# An antibody Fv on a UPF0102 protein, one replacement at a time

Let's begin with the starting design. The target is the UPF0102 protein GXZ49_02365, from unclassified Bacteroidota, and the binder is an antibody Fv with a heavy chain, VH, and a light chain, VL. Both structures and outcomes here are computed, not measured in a laboratory, so every verdict you hear is a prediction. Residues are numbered sequentially along each chain as shown.

Target sequence: MSDFHILGKKGEELAAEFLKKEGYTILEKNWTAGKLEIDVIARKEDEIIFVEVKTRSDNYLATPESAVNTKKQRSIISAANRYLKKNRIDMESRFDIITLVKEKDNFIIDHIKNAFYHTPYL

Starting design, VH then VL: VH: QVQLVQSGSELKKPGASVKVSCKASGYTLILYAINWVRQAPGQGLEWMGWIPTVLDKPTYAQGFTGRFVFSLDTSVSTAYLQISSLKAEDTAVYYCARGLVPFIRIPGEGQKMDVWGQGTTVTVSS VL: DIQMTQSPSTLSASVGDRVTITCRASQSIDDYLAWYQQKPGKAPKLLIYKASTLESGVPSRFSGSGSGTEFTLTISSLQPDDFATYYCQQNYNYRYTFGQGTKLEIK

Predicted starting complex, target first:
């Protein structure tokens, strides 16, 4: 088992620790509501951030944000709306992707802010 | 906030062993490694190597691959430097310092050792 | 290993002076360079990383510049608190190295 395989399995933990390093407060990890789930929920200043975590191997060929298709985006938005309602949160919300990609001898953590948007009335 | 607190000074005879501890407040951050840095009396800083929290697999600088052993005990958030077969030339201040794991890359960020322990003086004399 | 050479080894200056310390790498390290300040009996303190980025809480009179093989640390107006030894350190590869240090003495 390679060292980078172990790192890939820790993807959500690495993403949460990266967000803490960047000044975010972690509110939830692996939050679920029925079949809906959100990998990480965080806060910074007056924003609440819903984060999808994606891990990729050396042969990653597409942009990391494109790996969250429209169906997955809708699922995350639905989960986020339930979380906001349940906790009576009235803050601006943001949807981010954190990617963890093995490239040769490096393990790259990248934070794509505002990776997709809530579109009301869908 | 992260602090690194090292164990107290050690006075040892040649041939003995010493184990210096470096305890992190809130040391559960898997993005980081502990670096060990030596400073002999009146000399500059000498990087000894690093050990990552996420993997128990140290890297040693050239010249530190023998009698020097880095280890971690994550249950108590503590890193250790063990020096065996102590020699007079091992007399120095030993620092621990935190930085990102070198092979973990975050685009737009540089590497740095941003949190340092207070240092542990090891004196080896007969 | 990548060799880091600082100059001068010792620098004497007066309060208010503009002070420049240089650091040369034996090969290109892009901008993977940090500067540390160390006062007698104390641990080193990070001043600058990524060649020119000031660490939080460091006075703005400190600045860094350079890339590749040539780097400078500048103190725009020397203060009494700046008496210390300064180290550059490359972090380009997994095997870091420090420069030999520059002792800044108040004249």
């Amino acid at each position: 088992m390679s060292d980078f395989h172990i790192l890939g399995k820790k993807g959500e933990e690495l993403a949460a620790e990266f967000l803490k390093k960047e000044g975010y407060t972690i509110l939830e990890k692996n939050w679920t509501a029925g079949k809906l789930e959100i990998d990480v929920i965080a806060r910074k200043e007056d924003e609440i951030i819903f984060v999808e975590v994606k891990t990729r191997s050396d042969n990653y060929l597409a942009t990391p944000e494109s790996a969250v298709n429209t169906k997955k985006q809708r699922s995350i938005i639905s989960a986020a709306n339930r979380y906001l309602k349940k906790n009576r949160i009235d803050m601006e919300s943001r949807f981010d992707i954190i990617t963890l990609v093995k490239e040769k001898d490096n393990f790259i953590i990248d934070h794509i802010k505002n990776a997709f948007y809530h579109t009301p009335y869908l | 906030q992260v602090q690194l607190v090292q164990s107290g000074s050690e006075l040892k005879k040649p041939g003995a062993s010493v184990k210096v501890s470096c305890k992190a407040s809130g040391y559960t951050l898997i993005l980081y490694a502990i670096n060990w840095v030596r400073q002999a009396p009146g000399q500059g800083l000498e990087w000894m190597g690093w050990i990552p929290t996420v993997l128990d697999k140290p890297t040693y600088a050239q010249g530190f691959t023998g009698r020097f052993v880095f280890s971690l005990d994550t249950s108590v958030s503590t890193a250790y430097l063990q020096i065996s077969s102590l020699k007079a030339e091992d007399t120095a201040v030993y620092y621990c310092a935190r930085g990102l794991v070198p092979f973990i890359r975050i685009p737009g960020e540089g590497q740095k050792m941003d949190v340092w322990g207070q240092g542990t003086t090891v004196t080896v004399s007969s | 290993d990548i060799q880091m050479t600082q100059s001068p080894s010792t620098l004497s200056a007066s309060v208010g002076d503009r002070v420049t310390i240089t650091c040369r790498a034996s090969q290109s390290i892009d901008d993977y360079l940090a500067w540390y300040q160390q006062k007698p009996g104390k641990a080193p303190k990070l001043l600058i990383y990524k060649a020119s980025t000031l660490e939080s809480g460091v006075p703005s009179r400190f600045s860094g510049s350079g890339s590749g093989t040539e780097f400078t640390l500048t103190i725009s107006s020397l203060q009494p608190d700046d008496f210390a030894t300064y180290y550059c350190q490359q972090n380009y590869n997994y095997r870091y190295t420090f420069g030999q240090g520059t002792k800044l003495e108040i004249k």

The modelled site on the target has two parts: a helical face running from D3 to E22, and a strand from N106 to D110, with D105 just before it. VH does most of the work. In CDR-H1, I30 rests on the target's E13, L14 and E17, while L31 covers E17, F18 and K21. In CDR-H2, V54 and L55 sit over the start of the helical face, and K57 forms a salt bridge with the target's D3.

CDR-H3 takes the strand. F103 and R105 form backbone-to-backbone hydrogen bonds with it, and I104, I106 and P107 add largely nonpolar contact. E109 forms a salt bridge with the target's K21, but its negative charge also lies close to the target's E22. From VL, Y94 hydrogen-bonds to N106 and to the backbone of D105.

That is our first reference. Each mutant is compared with the best design so far.

## VH E109Y

Here's my read on E109Y in VH: probably a large loss in predicted affinity. In the reference, E109 pairs with the target's K21 while sitting near the like-charged E22. Y109 gives up that salt bridge, and the model finds no placement for it that we can trust. My inference is that a bulky aromatic ring is a poor substitute for a smaller, strongly polar side chain here. The reference stays as it was.

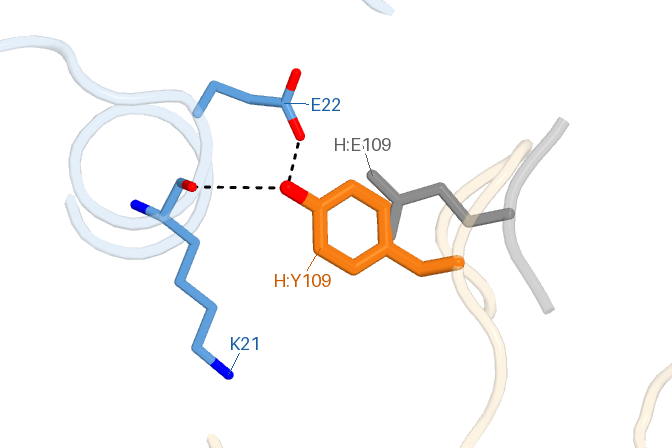
VH E109Y beside the target's K21 and E22, with the old side chain in gray, the new one in orange and the target's residues in blue. These views use one predicted model apiece and draw its polar contacts as dashes; the text follows the consensus of the predictions, so the two can differ.

## VH E109Q with VL Y94L

In the event of E109Q in VH together with Y94L in VL, affinity for the target will probably increase, by a plain margin. Q109 exchanges the salt bridge for hydrogen bonds to both K21 and E22 of the target. A neutral, polar amide plausibly suits a spot with one positive and one negative neighbor. Over in VL, Y94 loses its hydrogen bonds to D105 and N106, and L94 makes no steady contact in their place. The two replacements arrive together, so we can't divide the credit. This mutant becomes the reference, carrying Q109 and L94.

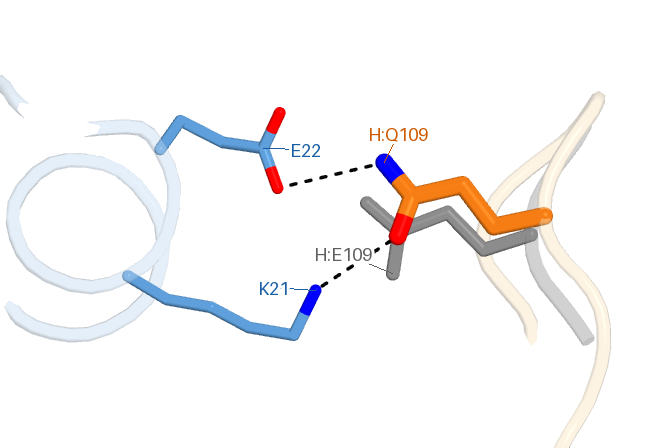
VH E109Q beside the target's K21 and E22.

## VH Y32I with VH L55V

As long as Y32I and L55V are both included in VH, the binder is expected to underperform the reference by a wide margin. Y32 only grazes the target's K21 beforehand, whereas L55 lies against D3, I6 and L7. Neither new side chain gets a reliable placement. Valine is smaller than leucine, so lost coverage at position 55 may contribute, but this pair can't tell us which replacement matters more. We keep the reference.

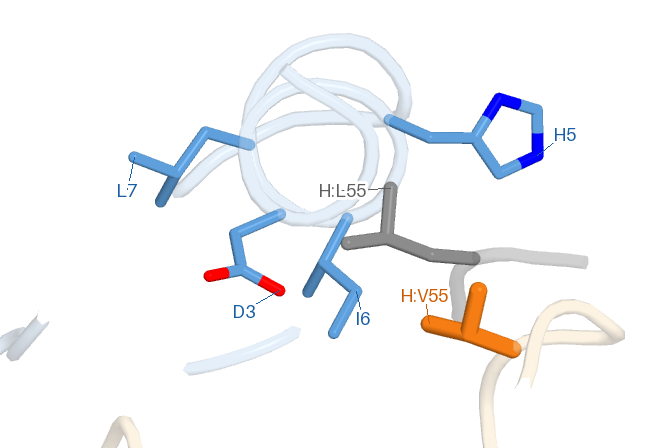
VH L55V near the target's D3, H5, I6 and L7.

## VH R105F

With R105F in VH, the predicted association of this binder with the target seems to deteriorate badly. R105 lies along the target's N106 and I108, and its backbone hydrogen-bonds with the backbone of F107 and I109. The model can't place F105 with confidence. Phenylalanine is nonpolar, which might sound fine beside an isoleucine, but it lacks arginine's long, charged side chain, and that may be the cost. The reference is unchanged.

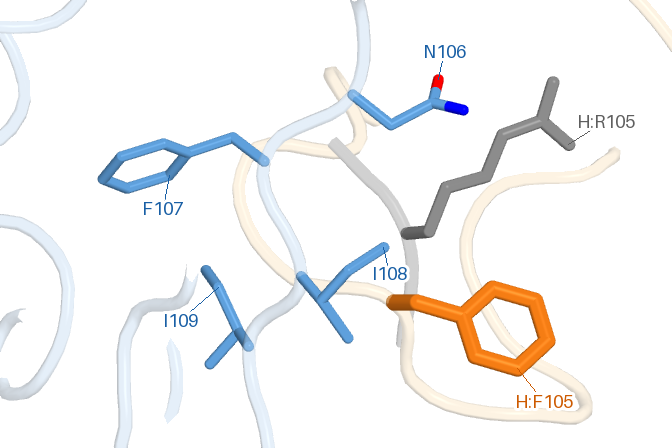
VH R105F, laid onto the earlier design's pose, with the target's N106, F107, I108 and I109.

## VH R105N

Note re R105N in VH: it greatly weakens predicted affinity for the target. We're at the same position, with the same starting contacts along N106 and I108 and the same backbone pairing. This time the newcomer is polar but short, and N105 has no dependable placement either. Like phenylalanine, asparagine lacks arginine's length and positive charge, so the same inference covers both mutants. R105 stays.

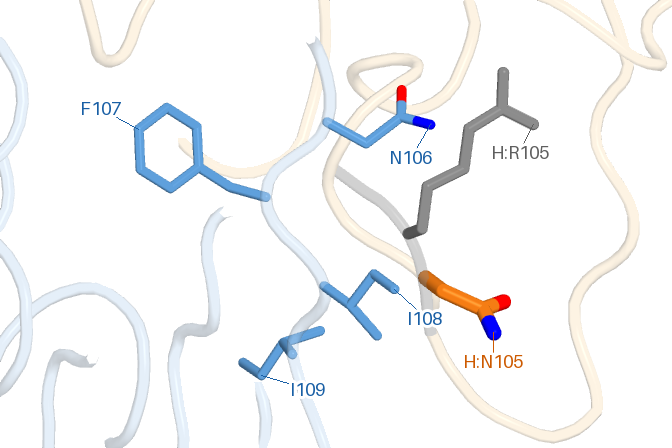
VH R105N with the target's N106, F107, I108 and I109.

## VL L94T

The L94T variant in VL has been scored against the reference. Its predicted binding was judged far worse. This one is awkward to explain, because L94 has no steady contact with the target to lose, and T94 isn't confidently placed. Threonine is smaller and more polar than leucine, but the contacts don't show why that should matter so much. L94 remains in the reference.

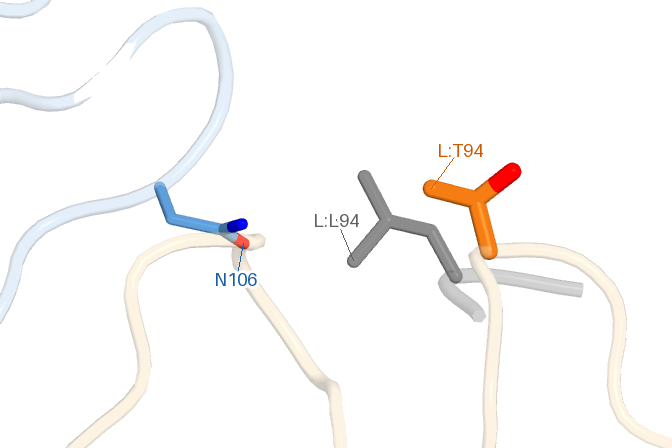
VL L94T, laid onto the earlier design's pose, with the target's N106.

## VH F103N

Here's my read on F103N in VH: probably a large loss in predicted affinity. F103 places its aromatic side chain against the target's L7 and shares a backbone-to-backbone hydrogen bond with F107. N103 has no trustworthy placement. Asparagine is smaller and polar, so it probably can't replace the nonpolar contact with that leucine. F103 stays in the reference.

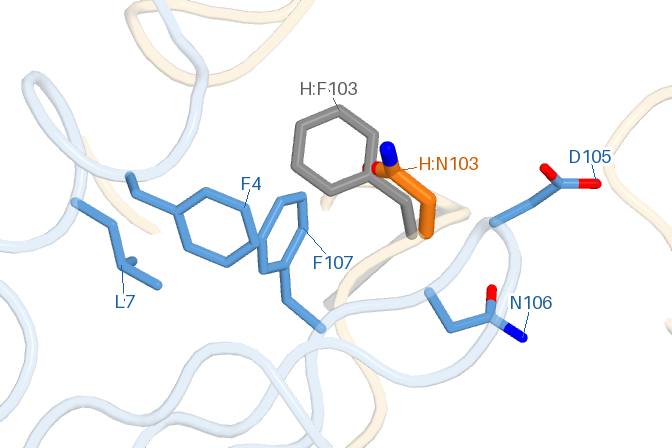
VH F103N near the target's F4, L7, D105, N106 and F107.

## VH Q109G

In the event of Q109G in VH, predicted affinity for the target will probably decrease sharply. Back at position 109, the reference now has glutamine, hydrogen-bonded to the target's K21 and E22. Glycine has no side chain to make those bonds, which is the likely reason for the loss, though the model gives G109 no firm placement. Q109 is retained.

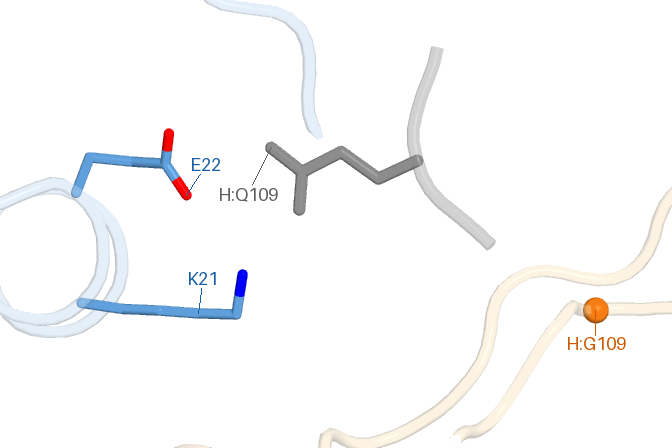
VH Q109G, laid onto the earlier design's pose, with the target's K21 and E22.

## VH P52G

As long as P52G is included in VH, the binder is predicted to outbind the reference, by a plain margin. Position 52, in CDR-H2, has no steady target contact before or after. The changes appear next door: the backbone of T53 gains a hydrogen bond to the target's K10, while V54 gives up its contact with that same lysine. Glycine is more flexible than proline, so the loop may adjust more easily, but that's an inference. G52 joins the reference.

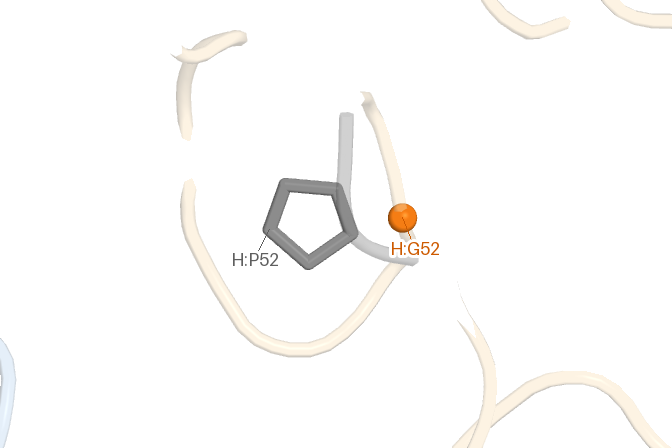
VH P52G, with no target residue close enough to be drawn.

## VH P102D

With P102D in VH, the modelled association with the target seems to deteriorate badly. P102 has only a glancing contact with the target's N106, and D102 can't be placed reliably. So there's little direct contact to lose. Proline is unusually rigid, and losing that stiffness within CDR-H3 may matter, though the contacts alone don't establish it. The reference keeps P102.

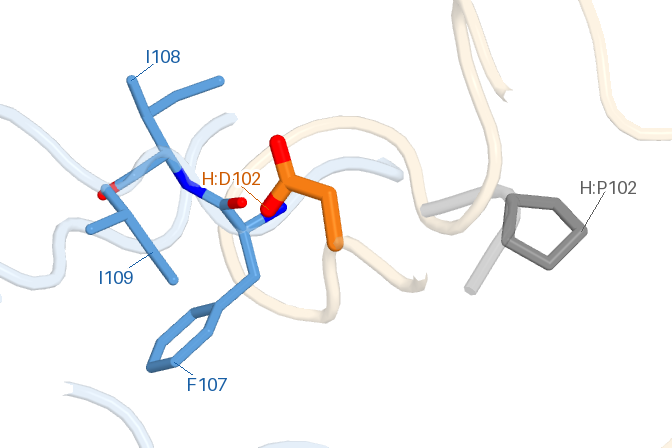
VH P102D, laid onto the earlier design's pose, with the target's F107, I108 and I109.

## VH L31V

Note re L31V in VH: it greatly weakens predicted affinity for the target. Here we do get a readable set of contacts. L31 sits firmly against the target's E17 and F18; V31 merely brushes L14 and E17. Nearby, Y32 picks up contact with K21, but T28 loses its contact with E17. Valine is shorter than leucine, and probably doesn't reach far enough to cover the same surface. L31 stays.

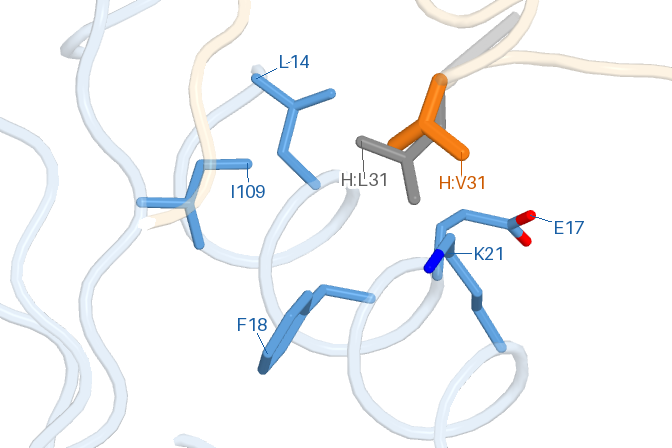
VH L31V with the target's L14, E17, F18, K21 and I109.

## VH I30A

The I30A variant in VH has been scored against the reference. Its predicted binding was judged far worse. I30 lies against the target's K10, E13, L14 and E17, a broad patch for one side chain. Alanine is still nonpolar but much smaller, so lost coverage is the likely problem. The model offers no solid placement for A30, and the reference holds.

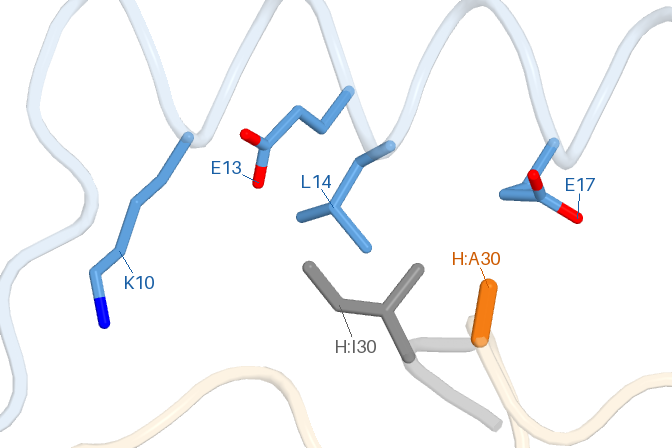
VH I30A with the target's K10, E13, L14 and E17.

## VH T28G

Here's my read on T28G in VH: probably a plain gain in predicted affinity. T28, also in CDR-H1, starts with its side chain against the target's E17. Glycine removes that side chain, yet the contact with E17 survives in another form, as a hydrogen bond from the backbone of G28. A smaller residue may allow the backbone to come closer. G28 enters the reference, alongside G52, Q109 and VL L94.

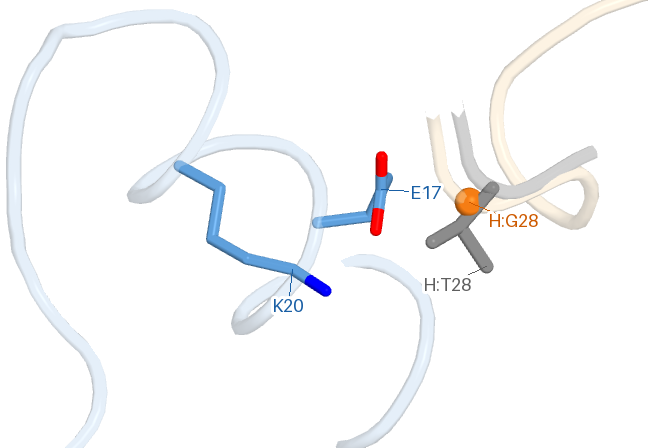
VH T28G with the target's E17 and K20.

## VH P102A

In the event of P102A in VH, predicted affinity for the target will probably decrease sharply. We've returned to the proline that only grazes N106. Alanine adds no charge, unlike the aspartate we saw here earlier, so a charge clash can't be the common explanation. Both mutants do lose proline's rigidity, which remains a reasonable inference. A102 has no confident placement, and P102 stays.

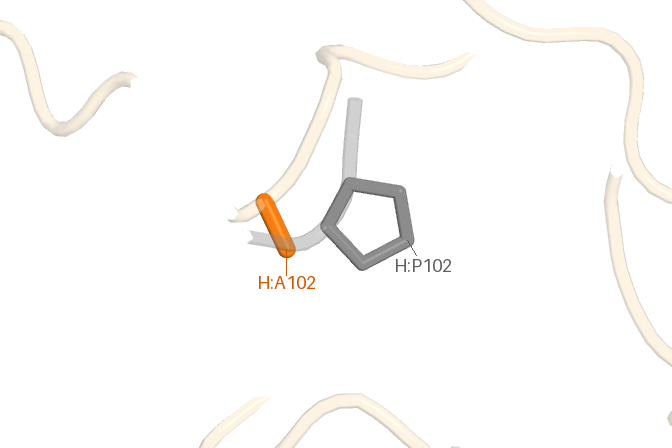
VH P102A, laid onto the earlier design's pose, with no target residue close enough to be drawn.

## VH I106E with VL L94R

As long as I106E in VH and L94R in VL are both included, the binder is expected to fall far short of the reference. I106 sits against the target's F18 and K21, while L94 lightly touches D105 and N106. Neither E106 nor R94 is placed with confidence. Glutamate could attract K21, but its charge is a poor match for the aromatic F18, which may be part of the trouble. The replacements aren't separated, so the blame isn't either. The reference carries through.

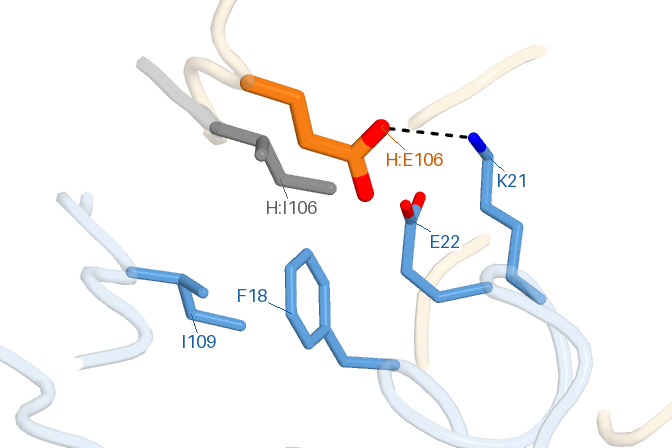
VH I106E with the target's F18, K21, E22 and I109.

## The final design

The best design overall is therefore the T28G mutant, which also carries P52G and E109Q in VH and Y94L in VL. It is predicted to be far better than the starting design, with moderate confidence in its modelled interface.

Final design, VH then VL: VH: QVQLVQSGSELKKPGASVKVSCKASGYGLILYAINWVRQAPGQGLEWMGWIGTVLDKPTYAQGFTGRFVFSLDTSVSTAYLQISSLKAEDTAVYYCARGLVPFIRIPGQGQKMDVWGQGTTVTVSS VL: DIQMTQSPSTLSASVGDRVTITCRASQSIDDYLAWYQQKPGKAPKLLIYKASTLESGVPSRFSGSGSGTEFTLTISSLQPDDFATYYCQQNYNLRYTFGQGTKLEIK

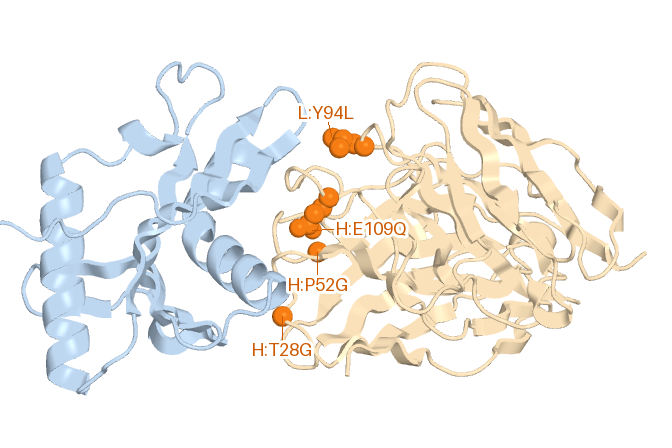
The whole final complex, with the target in pale blue, the binder in pale orange and the side chains that differ from the start as orange spheres.

## What this target wants from a binder

The predictions favor a VH-led interface. On the helical face, CDR-H1 needs sizeable nonpolar side chains: I30 over K10, E13, L14 and E17, and L31 over E17, F18 and K21. Trimming either one is predicted to be costly. At position 28, glycine is favored, with its backbone bonded to E17. In CDR-H2, G52 is favored over proline, although it touches nothing itself. Keeping L55 looks prudent, but its only test came paired with Y32I.

Along the strand, CDR-H3 should keep the aromatic F103 against L7 and the long, charged R105 beside N106 and I108. P102 also looks worth keeping, since both aspartate and alanine do badly there. I106 fits F18 and K21, though its one test was shared with a VL change.

At VH 109, between K21 and E22, the predictions favor a side chain that can hydrogen-bond to both. Glutamine does so, while tyrosine and glycine fare far worse; its gain over glutamate came alongside Y94L. At VL 94, leucine is predicted to beat threonine for reasons the contacts don't reveal, and arginine was tried only in a pair.

So, what should we avoid? Shrinking the nonpolar residues of CDR-H1, replacing F103 or R105, and assuming that a residue with little target contact is free to change.